Client: The target is a polymerase beta nucleotidyltransferase domain-containing protein from Gammaproteobacteria.

Target sequence: MTDADTLVRLKAELAEWPNLQMALLFGSVARNQATADSDLDLAVQMHKPLTAEQKIALITHLAEVFGRPVDVIDLREAGQPLLSEIVSTGVLVHGSSKEKGDLLFRSIMDQEDFGANQQRILRGRQKQWIEH

Starting minibinder sequence: SDEERLRELTRQKDALVAKILRDGEVTTAQLMEVFRLVFRQLRIKGVPIDKEKMVNSFAAILDNPKALEDFNAEIKRLINQ

Here is the predicted structure of the unmutated complex.
Amino acid sequence: MTDADTLVRLKAELAEWPNLQMALLFGSVARNQATADSDLDLAVQMHKPLTAEQKIALITHLAEVFGRPVDVIDLREAGQPLLSEIVSTGVLVHGSSKEKGDLLFRSIMDQEDFGANQQRILRGRQKQWIEH
Amino acid sequence: SDEERLRELTRQKDALVAKILRDGEVTTAQLMEVFRLVFRQLRIKGVPIDKEKMVNSFAAILDNPKALEDFNAEIKRLINQ
Repeated sequence: MTDADTLVRLKAELAEWPNLQMALLFGSVARNQATADSDLDLAVQMHKPLTAEQKIALITHLAEVFGRPVDVIDLREAGQPLLSEIVSTGVLVHGSSKEKGDLLFRSIMDQEDFGANQQRILRGRQKQWIEH
Repeated sequence: SDEERLRELTRQKDALVAKILRDGEVTTAQLMEVFRLVFRQLRIKGVPIDKEKMVNSFAAILDNPKALEDFNAEIKRLINQ
């Protein structure tokens, strides 16, 4: 199955999946785009909270369809820096531009808070070194 | 100074906006960078960030990069108050 056929088929499978609000294909497939052997890494958000059973069902179904390992993460639980990587490099395979906009907004706000915390930690370490 | 930081942010943002408009297409990474620069501009000016407006602008620009022109004009209006 070609990469283009994989995306078309993946979008079709996800379009029929119940309660699916948004999904992005990320990881080595999204960055590399060349390898047919790579795992399919999906970040998903459901209209309702994702249960373990729903996650397993999605992984199992897609792995059967595509004949390769599938990993699924819950976008509601993704933190930085993973969230920013998923949003900036991932391929939207289900969902609307408004839902992507919500995700981008969340990612930028989280990224700015993450950066501020790292600067405070680094400044603290510098000060300790200087004093000792 | 805040003035020097705002000028540099504006320069970086306007350069990226101009590139996107010339290309007629935008990547998610580019748009995230534009909005990151905008958030910093608005914080320096003390302008509240309207989440609903920002989300709707994200969506509009992803669908049609030319919408970035009106968005950028609105940001310039807000930071020049």

Consultant: Every structure and binding effect we discuss is a computational prediction, not a measurement.

Client: What does F58Y do in the binder's third helix?

Consultant: It gives a predicted loss against the starting design, which remains our reference. F58 lies against target G101, L104 and I108, whereas the mutant cannot be placed reliably on the target. Tyrosine's hydroxyl may be poorly suited to that nonpolar patch.

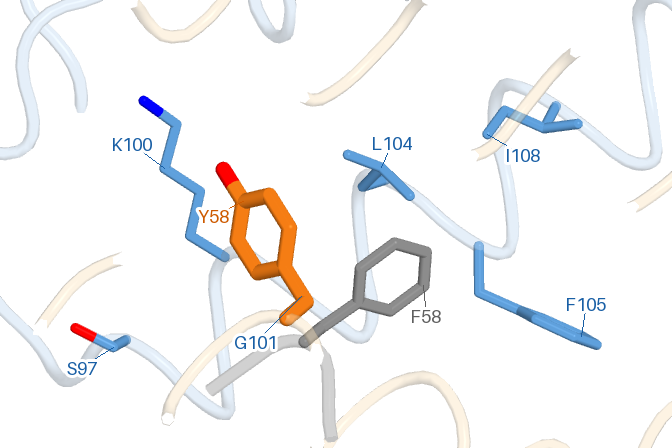
Binder F58Y is shown near target G101, L104 and I108, with the old side chain gray, the new one orange and target residues blue. Each close-up shows one of several predicted models, with close polar atoms joined by dashes; the text follows the consensus of the predictions, so the two can differ.

Client: And R40Y/F58H, across helices 2 and 3?

Consultant: The pair is disfavored by the calculation. It removes binder R40's salt bridge to target E112 and puts a more polar ring at 58. Either could be costly, but the mutant's pose is uncertain and the effects cannot be separated.

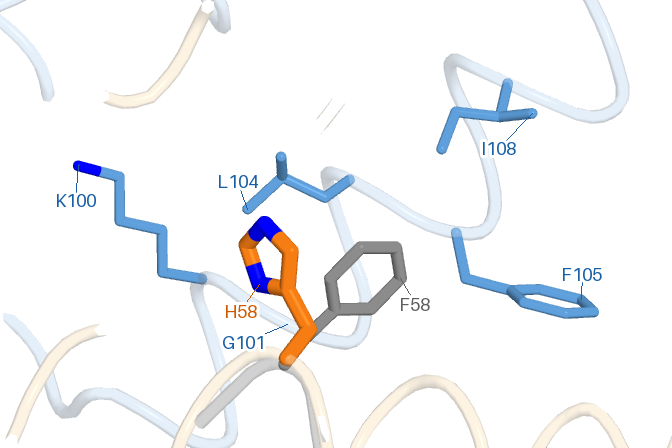
F58H is overlaid on the earlier design's pose, near target G101, L104 and I108.

Client: How about D63N, farther along helix 3?

Consultant: Predicted affinity is about the same, so the reference stands. D63 hydrogen-bonds to target S97, which the neutral asparagine only grazes, and binder V55 loses contact with target F105. That hydrogen bond appears dispensable.

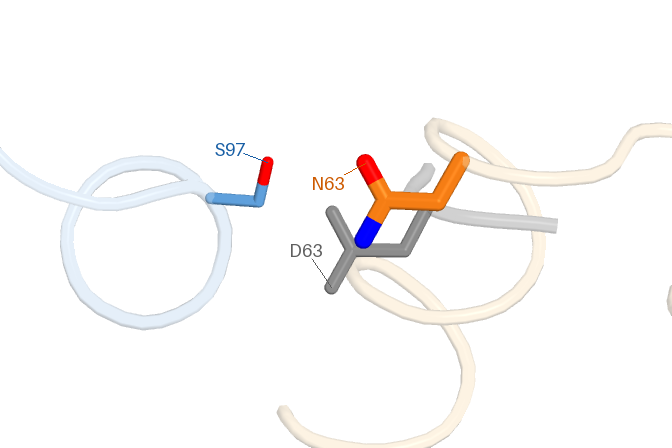
D63N is shown beside target S97.

Client: What happens with V55R in the same helix?

Consultant: This mutant is predicted to bind more weakly. V55 nestles against target G101, D102 and F105. Arginine could in principle pair with the aspartate, but no dependable pose emerges. Its long, charged side chain may not fit where compact valine does.

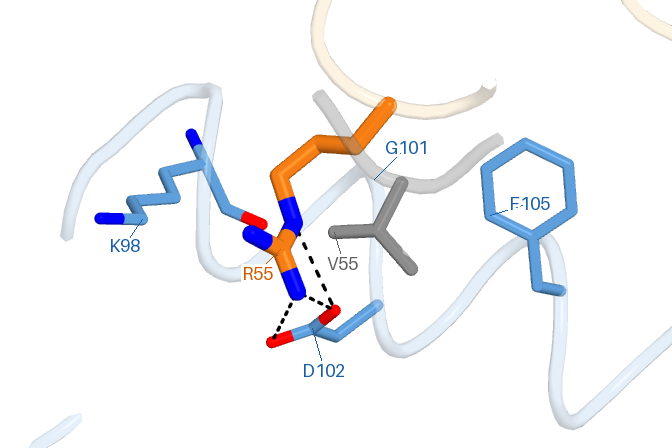
V55R appears with target K98, G101, D102 and F105.

Client: And T28V, in helix 2?

Consultant: It is expected to reduce affinity. T28 touches target V87, S88, K100 and L104, and hydrogen-bonds to that lysine. Valine has a similar shape but no hydroxyl, suggesting that the bond matters, although the mutant's placement is too uncertain to read its contacts.

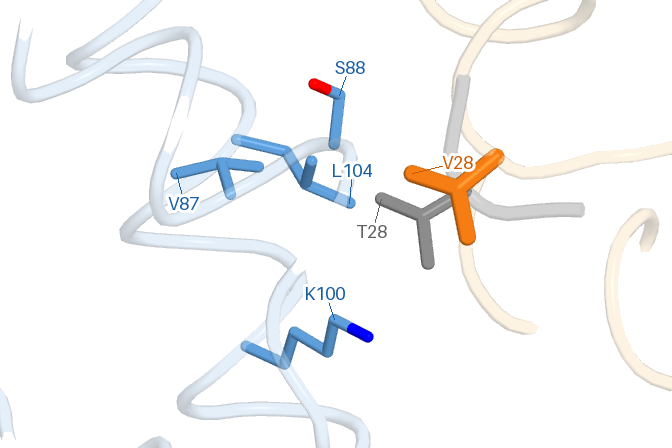
T28V is shown among target V87, S88, K100 and L104.

Client: What about changing two neighbors with F58S/A59Q?

Consultant: The calculation is essentially indifferent, and neither substitution is kept. Serine gives up the ring's hydrophobic contacts and only brushes target G101, while Q59 meets target S97 and K98 as alanine does. Binder F35 picks up target I108, and binder D63 loses its hydrogen bond. The ring at 58 seems replaceable, though glutamine or the new F35 contact may be compensating.

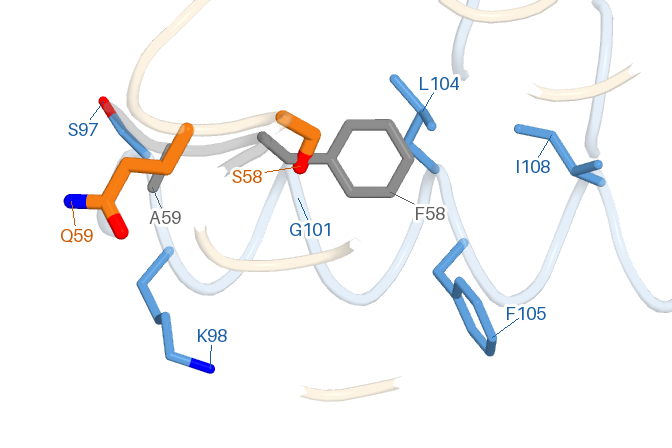
F58S/A59Q is shown with target S97, K98, G101 and I108.

Client: How does F39V fare in helix 2?

Consultant: It brings a large predicted gain and becomes the reference. F39 rests on target F105, I108 and M109; valine keeps M109 and meets target E112. Plausibly the bulky ring crowds this stretch of target helix, and a smaller hydrophobic group lets the partners settle together.

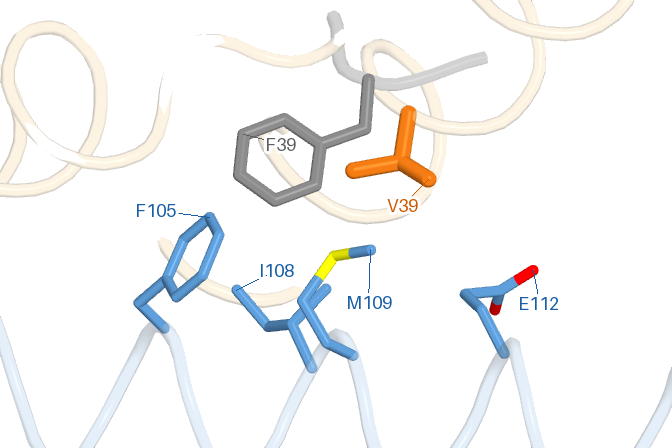
F39V appears beside target F105, I108, M109 and E112.

Client: With V39 in place, what does A29H do?

Consultant: There is no appreciable predicted change, so alanine stays. Either residue at this helix 2 position merely skims target S88. Binder M32 gains contact with target I108, without evident benefit.

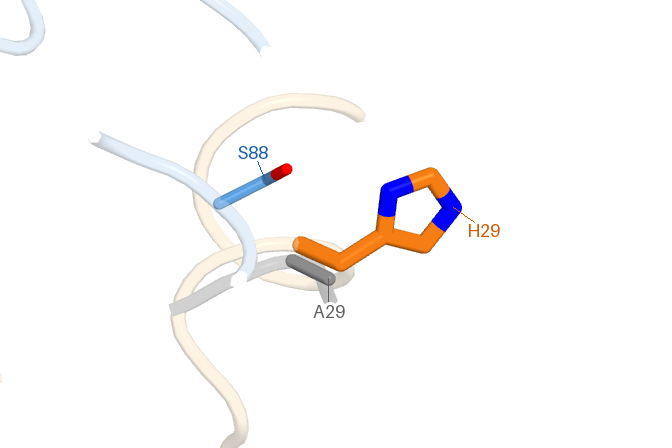
A29H is shown next to target S88.

Client: And K76S, in helix 4?

Consultant: Expected affinity holds level, and the reference is unchanged. Neither lysine nor serine makes lasting contact with the target, which probably explains why removing the charge matters so little.

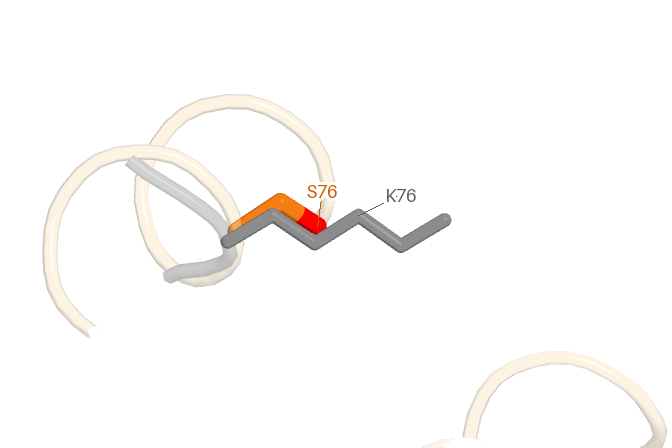
K76S is shown with no target residue close enough to draw.

Client: What does the calculation make of F58I?

Consultant: It is predicted to stabilize the complex, and joins V39 in the new reference. In the V39 background, F58 contacts target G101, L104, F105 and I108; isoleucine retains all but I108. Glycine leaves a shallow hollow on a helix, and a smaller aliphatic side chain may fit this one more comfortably than a rigid ring.

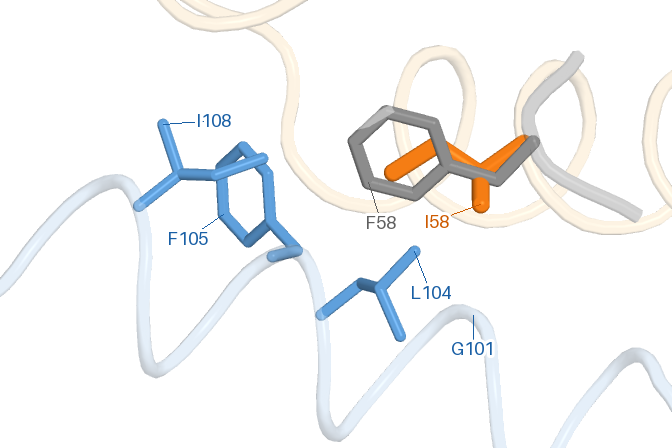
F58I appears with target G101, L104, F105 and I108.

Client: What about T28W?

Consultant: That is a predicted loss. Tryptophan still touches target V87 and K100 and reaches target L24, but gives up target L104 and the hydrogen bond to K100. As with valine, extra hydrophobic character seems a poor trade for threonine's hydroxyl.

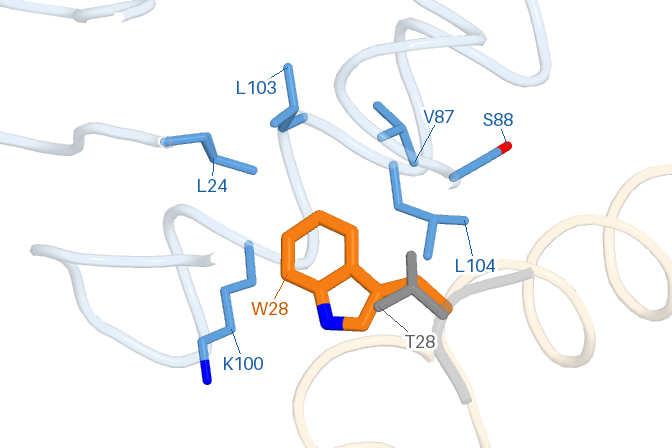
T28W is shown near target L24, V87, K100 and L104.

Client: And F35L/I58L, with a leucine in each of helices 2 and 3?

Consultant: This mutant is predicted to bind more tightly and takes over as the reference. L35 keeps phenylalanine's contact with target I108 and adds target F105. L58 stays on target G101 and F105 but leaves L104, which binder L31 now covers. Binder M32 also reaches target S84, and binder A59 meets target K98, while binder N56 loses its hydrogen bond to that lysine. The helices seem to repack more favorably, but neither substitution can be credited alone.

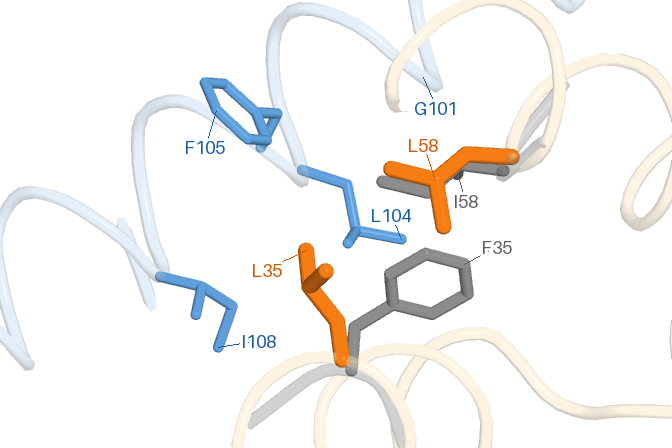
F35L/I58L is shown against target G101, L104, F105 and I108.

Client: What does V55Y do in that background?

Consultant: It is predicted to destabilize the complex severely. V55 here fits among target K98, G101, D102 and F105; tyrosine holds only D102 and F105. The salt bridge from binder K51 to target D102 also disappears. The ring is probably too large for the site and disturbs its neighbors.

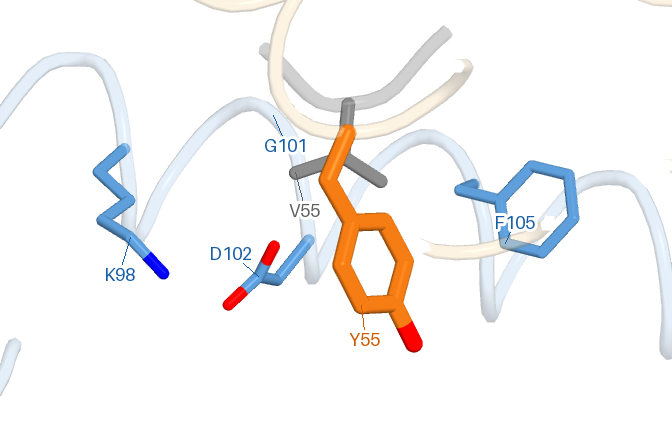
V55Y appears among target K98, G101, D102 and F105.

Client: How about V55Q/L62Q, both in helix 3?

Consultant: Together they are expected to reduce affinity. Q55 loses valine's contacts with target K98 and G101. Q62 trades leucine's packing against target K100 for contact with target S97, including a hydrogen bond to its backbone. Binder K51's salt bridge goes again, while binder T28 and A59 lose target S88 and S97, respectively. This fits a preference for valine at 55, though position 62 may share the cost.

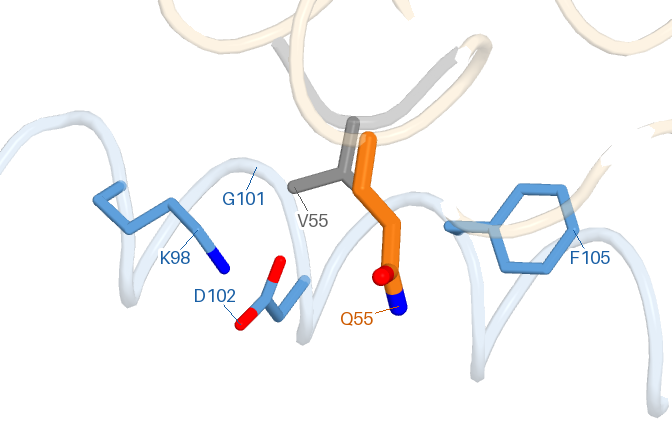
V55Q is shown with target K98, G101, D102 and F105.

Client: And L35V?

Consultant: It is neither favored nor disfavored by the calculation, so leucine stays. Valine keeps target I108 and exchanges target F105 for L104. Either aliphatic side chain apparently finds adequate packing on this hydrophobic surface.

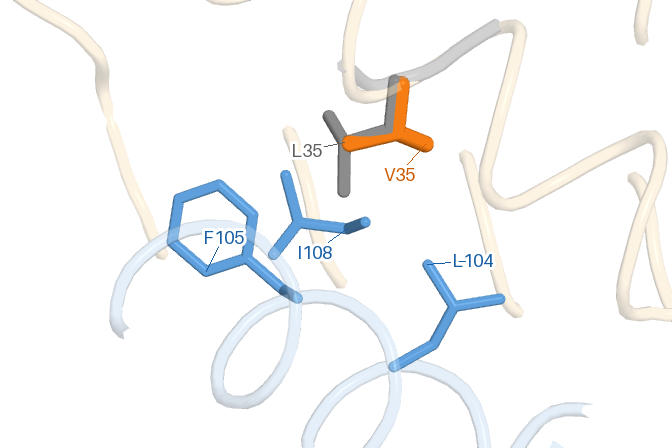
L35V appears beside target L104, F105 and I108.

Client: What happens with T28V/M32D in helix 2?

Consultant: The result is a predicted loss. V28 lacks the hydrogen bond to target K100 and the contact with target L104. D32 stays against target L104 and I108 but loses methionine's reach to target S84, V87 and S88. Binder N56 regains its hydrogen bond to target K98, which does not make up the difference. A carboxylate beside nonpolar residues is probably costly, but T28V alone is disfavored in the starting design, so aspartate's share is unclear.

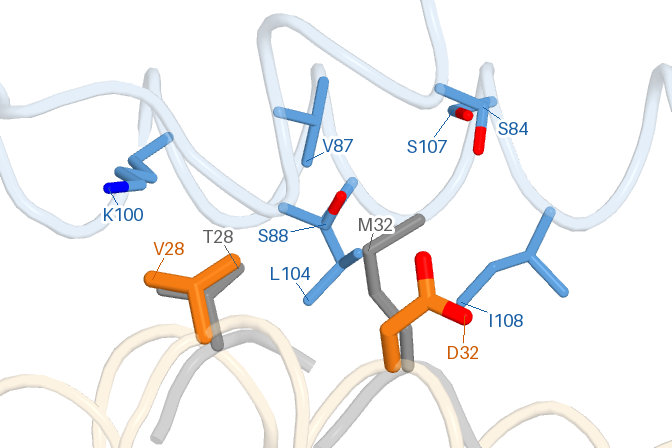
T28V/M32D is shown with target S84, V87, S88, K100, L104 and I108.

Client: Which design ranks highest overall?

Consultant: The one carrying F35L/F39V/F58L relative to the start. It is predicted to bind far more tightly than the starting design, with a confidently modelled interface.

Its sequence is: SDEERLRELTRQKDALVAKILRDGEVTTAQLMEVLRLVVRQLRIKGVPIDKEKMVNSLAAILDNPKALEDFNAEIKRLINQ

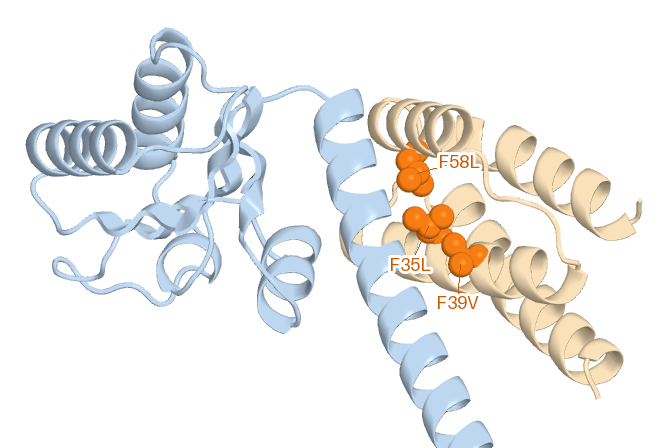
The whole final complex shows the target in pale blue and the binder in pale orange, with side chains that differ from the start as orange spheres.

Client: So what does this target want from a binder?

Consultant: The predictions favor moderately sized aliphatic side chains, presented by helices 2 and 3, over target G101, L104, F105, I108 and M109. The clearest preference is valine over phenylalanine at binder position 39. They also favor leucine or isoleucine at 58 and compact valine at 55, and accept leucine or valine at 35. Binder L31, M32, I49, M54 and L62 complete the nonpolar face.

Around that face, the calculation favors threonine at 28, probably for its hydrogen bond to target K100. Binder R40, R43 and K51 form modelled salt bridges with target E112, D113 and D102, respectively, though no mutant isolates their value. Binder positions 29, 63 and 76 tolerate the substitutions tried.

The predictions argue against aromatic bulk at 39, 55 and 58, long polar or charged side chains at 55, and exchanging threonine at 28 for a hydrophobic residue.